# Design review of an antibody Fv against a bacterial HTH ArsR-type domain-containing protein

The binder covered a surface of the target, a bacterial HTH ArsR-type domain-containing protein, where several helical segments and a short loop present a mix of charged, polar and hydrophobic side chains. All structures and outcomes described here were computed, and none was measured.

Target sequence: MSLPHPNLDQISLANVLSVLGDQTRLAIVGYLACNEGLAVSCGQFSEFGSKTNLSYHLAKLREAGITHTEVAGTSRLISLRRADLDSRFPGLLDSIITAAQELPALERLRDEA

Starting Fv: VH: QVQLQESGPGLVKPSETLSLTCTVSGFSMRSGNIHWVRQAPGKGLEWLGVINHEGQTKYNTPFTSRLTISVDTSKNQFSLKLSSVTAADTAVYYCARGYNRYFDHWGQGTLVTVSS VL: EIVLTQSPDFQSVTPKEKVTITCRASQSVFRYLHWYQQKPDQSPKLLIKHASTLESGIPSRFSGSGSGTDFTLTINSLEAEDAATYYCQQSGSSLRTFGQGTKLEIK

A model of the two together, with the target as the first chain:
């Protein structure tokens, strides 16, 4: 059984930008960008906030079409929907990730880890 | 500023294990993957594998049986071990930081020669 | 495995001329193709990321283009310091690969 994800044509620019307008969700996306090709479980985000707060943020990212959540037994594996975002909005995700690298929240998370 | 430095013995005997470290500074180990890349003298670049701060790895297919990459977060160090080396493993070995799918910083590289 | 084939392998070039290097992928890597410059006895240096985005601190005479399988690195007015070997690298797959390299020498 899989969690609901928007179809490619349901991914809207306004919603993506709205969802990425949050320091925690930017930090999550930055972490995923550093770990593409590796199986990232939701447990790896424990330093970004409480389990309840993280569940909320991960759901917001998934519902906007920014991430994919795969249920694998008792684990949830999180990945960027990079190909879909690139198809809909060429260059957007990469520009945001590059710009967010200089933001205090992502810098603090990188330094404090 | 981001810095990576490879270190290890410059000479390794055939059939033994090549062992290197990459010491990192200027970034959080959570903020980037460490990739290992090698370059045989006069040849091109060859990707070996990647590791993150959790110790999760991916190895290039030819090396899956011989390569071990590991991390010691308390020392800001990543390690590479390549077993059963031959002269074909003679190369400059680099560590590089992966961020957003590209390698934005590289170490100086360290030459490892496999010779009797 | 995604194979990257660069052209040419070697080119002797005149200063102030335009230089074009191509990289062809055996299957689509979308925009996840990056260019590096390596001078003798030095580490590779990132020039272009994600096909066309210039890395900070790289001169504007360098540019990149392409998507899918066909990519180009352009040096619009070659300078003597640009004599180096250039590599493309893909990350469209979790198994990264490099092109074989293109060596540029100054006439």
């Amino acid at each position: 059984m899989s969690l609901p994800h928007p179809n490619l044509d349901q991914i809207s620019l306004a919603n993506v930008l709205s969802v990425l307008g949050d320091q925690t969700r930017l930090a999550i996306v930055g972490y995923l960008a550093c770990n593409e090709g590796l199986a990232v479980s939701c447990g790896q985000f424990s330093e970004f906030g409480s389990k309840t707060n993280l569940s909320y943020h991960l759901a917001k990212l998934r519902e906007a079409g920014i991430t994919h959540t795969e249920v694998a037994g008792t684990s949830r594996l999180i990945s960027l929907r990079r190909a879909d975002l690139d198809s809909r909005f060429p260059g957007l995700l990469d520009s945001i990730i590059t710009a967010a690298q200089e933001l205090p929240a992502l810098e603090r998370l990188r330094d404090e880890a | 500023q981001v810095q990576l430095q490879e270190s290890g013995p410059g000479l390794v005997k055939p059939s033994e294990t090549l062992s290197l470290t990459c010491t990192v500074s200027g970034f959080s180990m959570r903020s980037g993957n460490i990739h290992w890349v090698r370059q045989a003298p006069g040849k091109g670049l060859e990707w070996l594998g990647v590791i993150n701060h959790e110790g999760q790895t991916k190895y290039n297919t030819p090396f899956t049986s011989r390569l071990t990459i590991s991390v010691d977060t308390s020392k800001n160090q990543f390690s590479l071990k390549l077993s059963s080396v031959t002269a074909a493993d003679t190369a400059v070995y680099y560590c590089a930081r992966g961020y957003n799918r590209y390698f934005d910083h590289w170490g100086q590289g360290t030459l490892v020669t496999v010779s009797s | 495995e995604i194979v990257l084939t660069q052209s040419p392998d070697f080119q002797s070039v005149t200063p102030k001329e335009k230089v074009t290097i191509t990289c062809r992928a055996s299957q689509s890597v979308f925009r996840y193709l990056h260019w590096y410059q390596q001078k003798p006895d030095q580490s590779p240096k990132l020039l272009i990321k994600h096909a066309s985005t210039l890395e900070s601190g790289i001169p504007s005479r360098f540019s990149g283009s392409g998507s899918g399988t066909d990519f180009t690195l352009t040096i619009n007015s070659l300078e003597a310091e640009d004599a180096a070997t250039y590599y493309c690298q893909q990350s469209g797959s979790s198994l990264r690969t490099f092109g074989q390299g293109t060596k540029l020498e100054i006439k």

Binder residues are marked HC (heavy chain) or LC (light chain), and numbering is sequential along each chain.

Design 1. The substitution HC N33S changed a CDR-H1 asparagine that hydrogen-bonded to the backbone of target C34. The predicted verdict was an improved binder, and the substitution was carried forward. Serine kept the bond, while HC Y99 gained packing against target A33, LC R31 a salt bridge to target D86, and LC R96 a hydrogen bond to the backbone of target E36. The smaller side chain may have let the Fv settle closer.

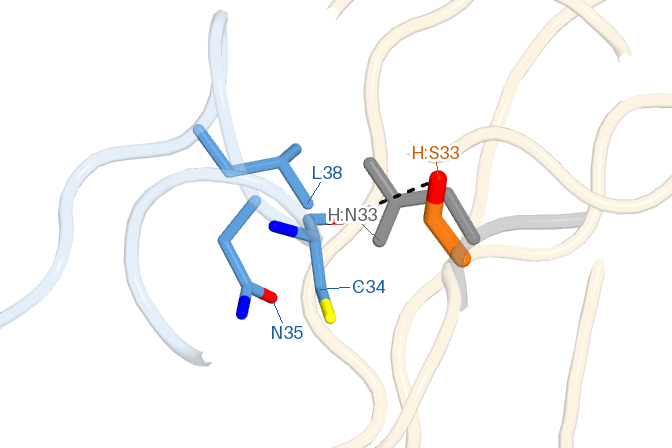
HC N33S is shown with the old side chain in gray, the new one in orange, and target C34, N35 and L38 in blue. These views use one predicted model apiece and draw its polar contacts as dashes; the discussion ignores those that don't recur across predictions.

Design 2. HC Y99A/R101E/D104E changed three CDR-H3 residues. The tyrosine had rested against target A33, C34, I97 and Q101 and bonded to the I97 backbone; the arginine had formed a salt bridge with target E36 and lain against target R82; the aspartate had hydrogen-bonded to target Q101. The set severely compromised predicted affinity and was dropped. The variant could not be placed reliably on the target. Loss of the ring and repulsion from target E36 are plausible causes, but the effects could not be separated.

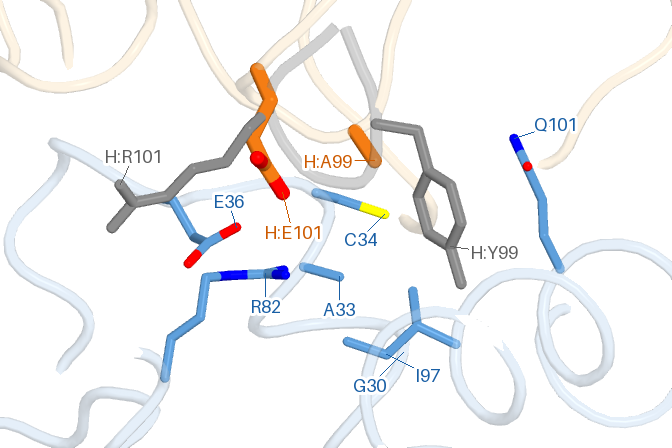
HC Y99A and R101E are overlaid on the earlier design's pose, near target C34, E36, R82 and I97.

Design 3. HC N100Y replaced a CDR-H3 asparagine that bonded backbone to backbone with target A33, hydrogen-bonded to target R82 and touched target I97. Computed affinity declined sharply, so the asparagine stayed. Tyrosine packed against target A33, D94 and I97 and bonded to D94, but both earlier hydrogen bonds disappeared. HC S33 and Y99 also lost their bonds to the target backbone, and Y99 its packing against target A33, suggesting that the bulky ring displaced its neighbors.

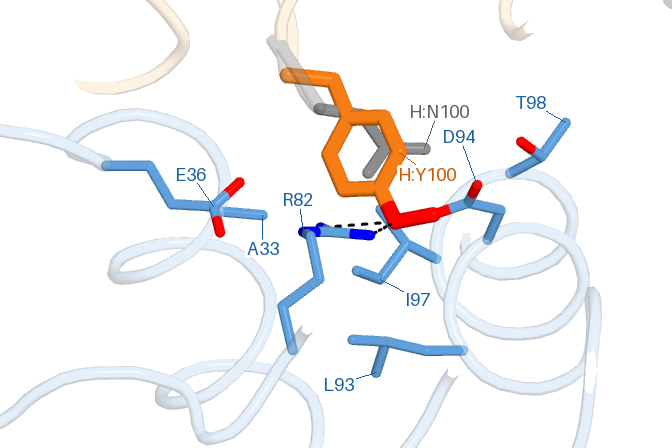
HC N100Y is shown with target A33, R82, D94 and I97.

Design 4. LC S94T added a methyl group to a CDR-L3 serine that only grazed target G37. In predicted binding it matched the best design so far, and it was not adopted. Threonine packed against target G37, but LC R31 lost its salt bridge to target D86, and the two changes may have cancelled.

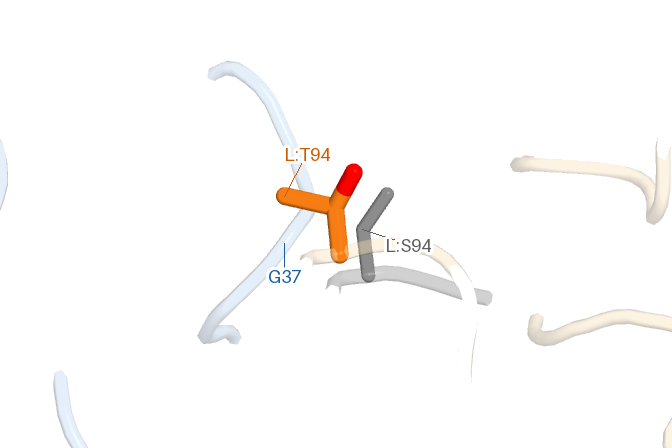
LC S94T is shown beside target G37.

Design 5. HC R30G removed a CDR-H1 side chain that lay against target E47 and formed a salt bridge with it. The variant was predicted to bind worse and was set aside. Glycine made only faint contact with target Y31 and C34, and HC H53 lost its hydrogen bond to target Y31. The missing charge pair was the likeliest cause.

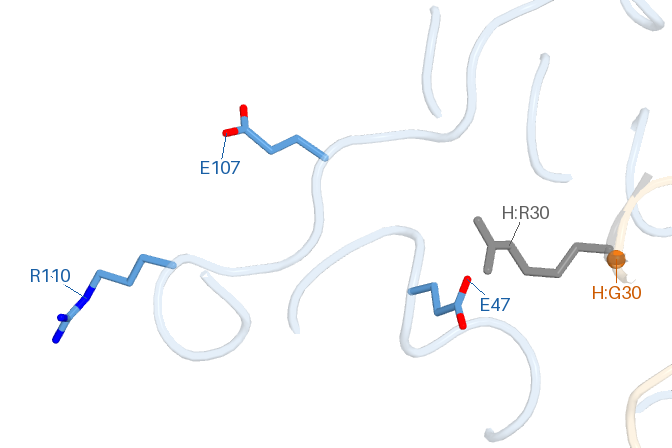
HC R30G is shown with target E47, E107 and R110.

Design 6. HC R30H put histidine in place of the same arginine, the partner of target E47. The prediction was an impaired binder, and arginine was retained. Histidine still packed against target E47 and hydrogen-bonded to it, but formed no salt bridge. Since histidine is mostly uncharged at neutral pH, this result and the glycine one both suggest that the positive charge mattered.

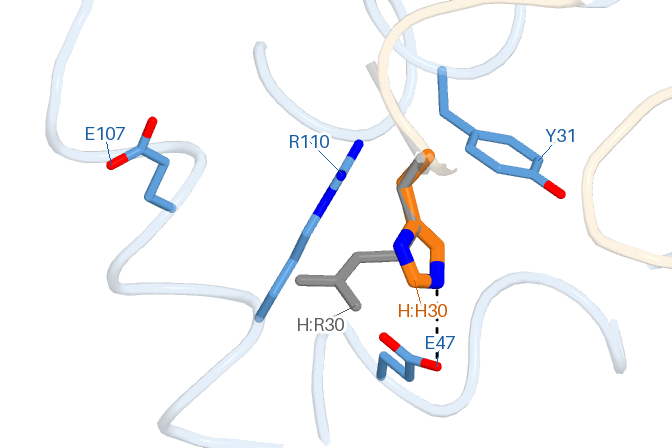
HC R30H is shown with target Y31, E47, E107 and R110.

Design 7. LC R31K exchanged a CDR-L1 arginine that formed salt bridges with both target D86 and D94. The substitution left modelled affinity about the same and was not kept. Lysine paired with target D94 alone, so one salt bridge appeared sufficient here.

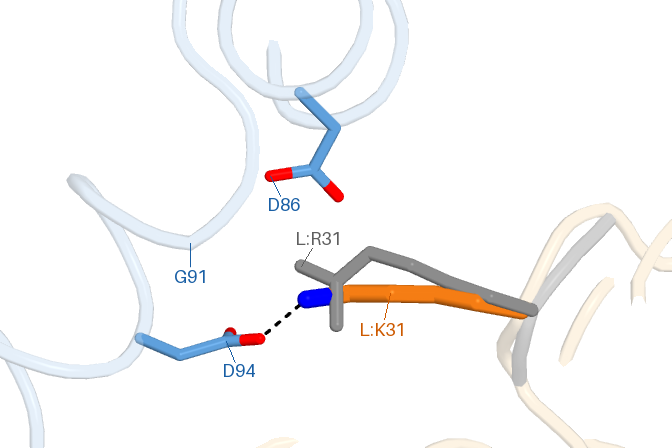
LC R31K is shown with target D86, G91 and D94.

Design 8. HC R97Q neutralized an arginine at the base of CDR-H3 that had only marginal contact with target Q101. Predicted affinity declined, and the substitution was discarded. Glutamine had no consistent contact with the target, and HC H53 lost its hydrogen bond to target Y31. Direct contacts explained little; the arginine may have helped position the surrounding loops.

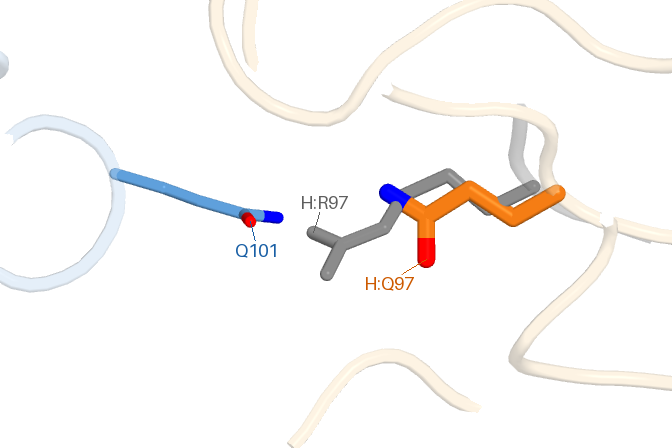
HC R97Q is shown near target Q101.

Design 9. HC Y99F removed the hydroxyl from the CDR-H3 tyrosine that packed against target A33, C34, I97 and Q101 and bonded to the I97 backbone. It outperformed the best design so far in predicted binding and took its place. Phenylalanine kept the same packing partners without the hydrogen bond. This largely nonpolar patch probably suited a plain ring, as a buried hydroxyl can cost more in lost hydration than its bond returns.

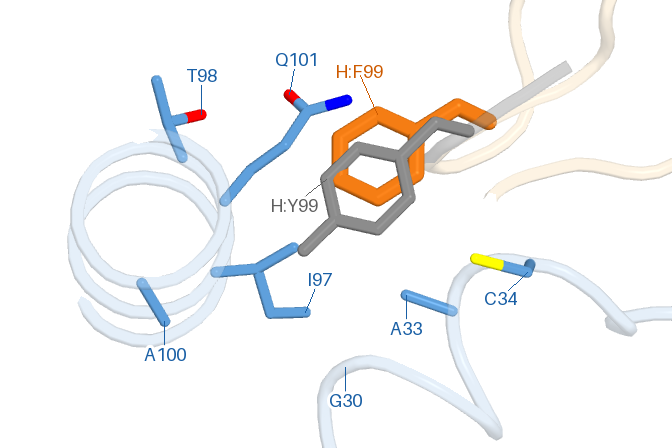
HC Y99F is shown with target A33, C34, I97 and Q101.

Design 10. HC Q56Y replaced a CDR-H2 glutamine that hydrogen-bonded to target Q44 and the backbone of target A39. The variant was predicted to bind about as well and was not carried forward. Tyrosine gave up both bonds and leaned against target Q44. New contacts elsewhere may have compensated: HC V50 packed against target L38, HC N52 bonded to target Q44, and LC Y32 bonded to the backbone of target R82.

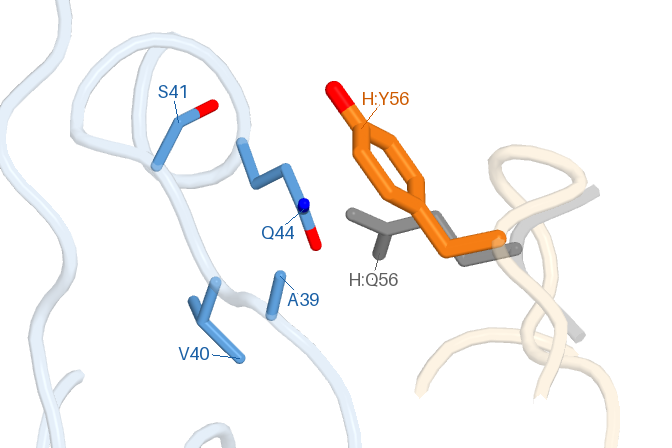
HC Q56Y is shown with target A39, V40, S41 and Q44.

Design 11. HC Q56T put a short, branched residue in place of that glutamine, with its bonds to target A39 and Q44. The computed verdict was an improved binder, which became the best design so far. Threonine hydrogen-bonded to target Q44 and packed against target L38, although packing was lost between HC F99 and target A33 and between LC H50 and target D94. HC V50 and N52 gained the same contacts as with tyrosine, so the advantage more likely came from threonine combining a polar bond with nonpolar packing.

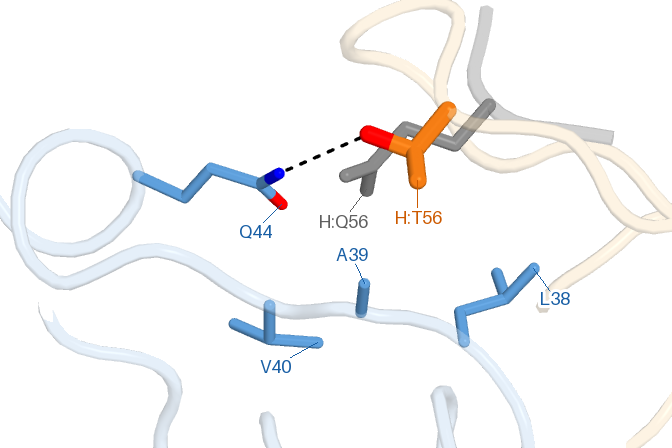
HC Q56T is shown with target L38, A39, V40 and Q44.

Design 12. HC F27W was combined with LC S94R/R96Y. The CDR-H1 phenylalanine had brushed target A113, while in CDR-L3 the serine now packed against target G37 and the arginine bonded to the backbone of target E36. The substitutions compromised predicted affinity and were dropped. Tryptophan found no stable contact, and the new LC residues only skimmed target G37 and E36. Packing gained by HC F99, HC N100 and LC H50 apparently did not offset the looser hold on the target loop, though no single substitution could be blamed.

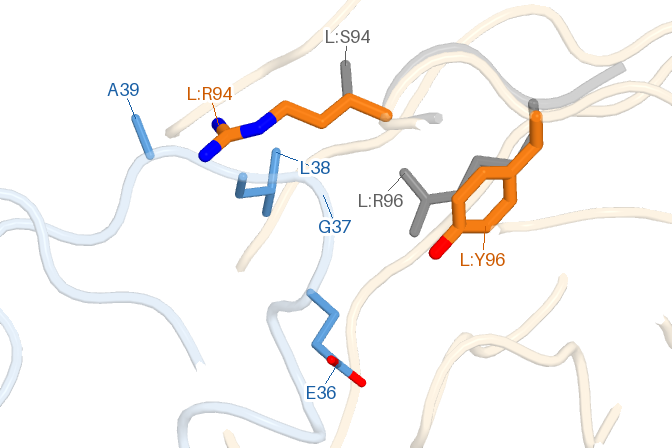
LC S94R/R96Y is shown with target E36, G37, L38 and A39.

Design 13. HC E54A trimmed a CDR-H2 glutamate that rested against target Q44. Expected affinity held steady, and the glutamate stayed. Alanine preserved that packing, while LC R31 lost its salt bridge to target D86. The glutamate's charge seemed to contribute little.

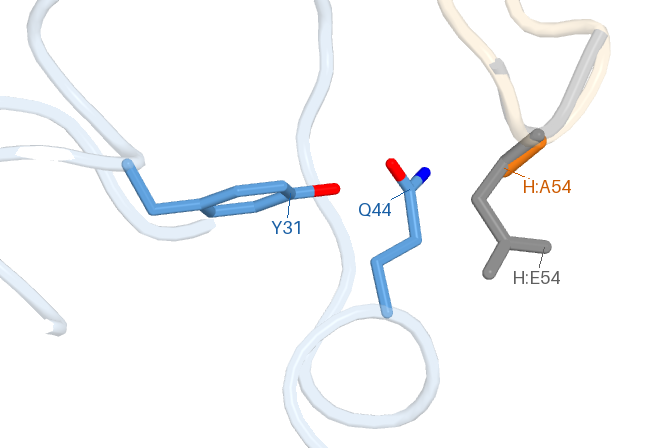
HC E54A is shown with target Y31 and Q44.

Design 14. HC S31Q lengthened a CDR-H1 residue that lightly touched target C34 and R110. Its predicted binding matched the best design so far, and it was not adopted. Glutamine made similarly slight contact with target C34 and Q101, consistent with a peripheral position.

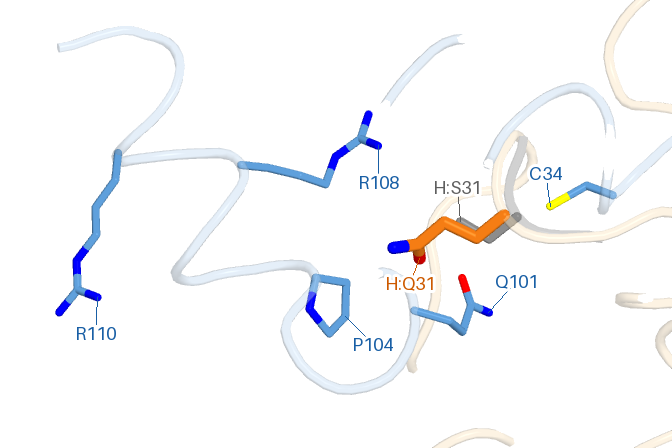
HC S31Q is shown with target C34, Q101 and R110.

Design 15. HC S31N/G32L/N100Q changed two CDR-H1 residues that grazed target C34, along with the CDR-H3 asparagine that bonded to target R82 and the backbone of target A33. The variant was predicted to bind better, and all three substitutions were kept. HC N31 still only grazed target C34, HC L32 made no lasting contact, and HC S33 lost a backbone-to-backbone bond with target C34. HC Q100 kept the asparagine's bonds, added others to target T98 and the backbone of target D94, and packed against target R82 and I97. Its flexible side chain may have offered reach without tyrosine's bulk, but it was never tested alone, so the gain belonged to the set.

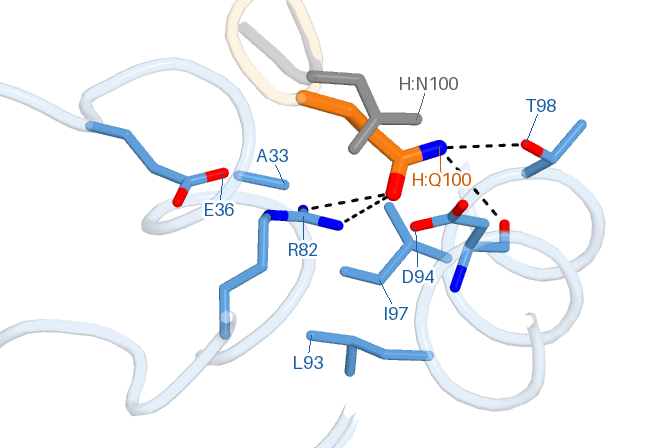
HC N100Q is shown with target A33, R82, D94, I97 and T98.

Design 15 was the best overall and was predicted to bind far better than the starting Fv, with a confidently modelled interface. It carried HC S31N/G32L/N33S/Q56T/Y99F/N100Q and an unchanged LC.

Final Fv: VH: QVQLQESGPGLVKPSETLSLTCTVSGFSMRNLSIHWVRQAPGKGLEWLGVINHEGTTKYNTPFTSRLTISVDTSKNQFSLKLSSVTAADTAVYYCARGFQRYFDHWGQGTLVTVSS VL: EIVLTQSPDFQSVTPKEKVTITCRASQSVFRYLHWYQQKPDQSPKLLIKHASTLESGIPSRFSGSGSGTDFTLTINSLEAEDAATYYCQQSGSSLRTFGQGTKLEIK

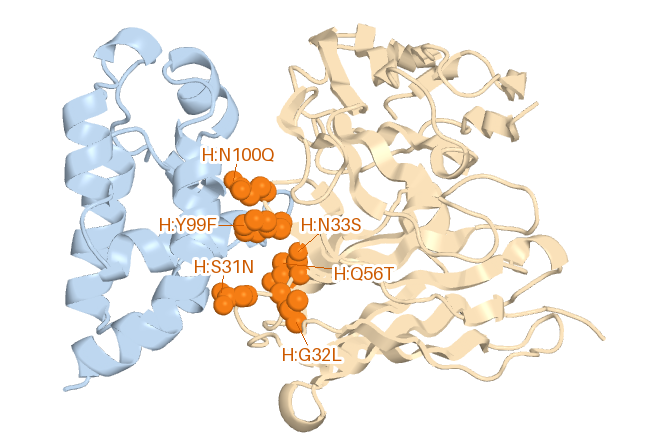
The final complex is shown with the target in pale blue, the binder in pale orange, and side chains that differ from the start as orange spheres.

Against this target, the predictions favored a CDR-H3 with a nonpolar aromatic ring at HC 99, facing target C34, I97 and Q101, and an amide side chain at HC 100, bonding to target R82. Arginine at HC 101 paired with target E36, though its value was never isolated. Around this center, they favored a small polar residue at HC 33 for the target C34 backbone, threonine at HC 56 for target L38 and Q44, and arginine at HC 30 for target E47. LC Y32 and H50 supplied hydrogen bonds to the acidic target residues D86 and D94, while HC 31, HC 54, LC 31 and LC 94 tolerated the single substitutions tried. The predictions argued against a bulky ring at HC 100, giving up arginine at HC 30 or HC 97, and combined changes that strip CDR-H3 of its ring and positive charge or loosen CDR-L3 from target E36 and G37.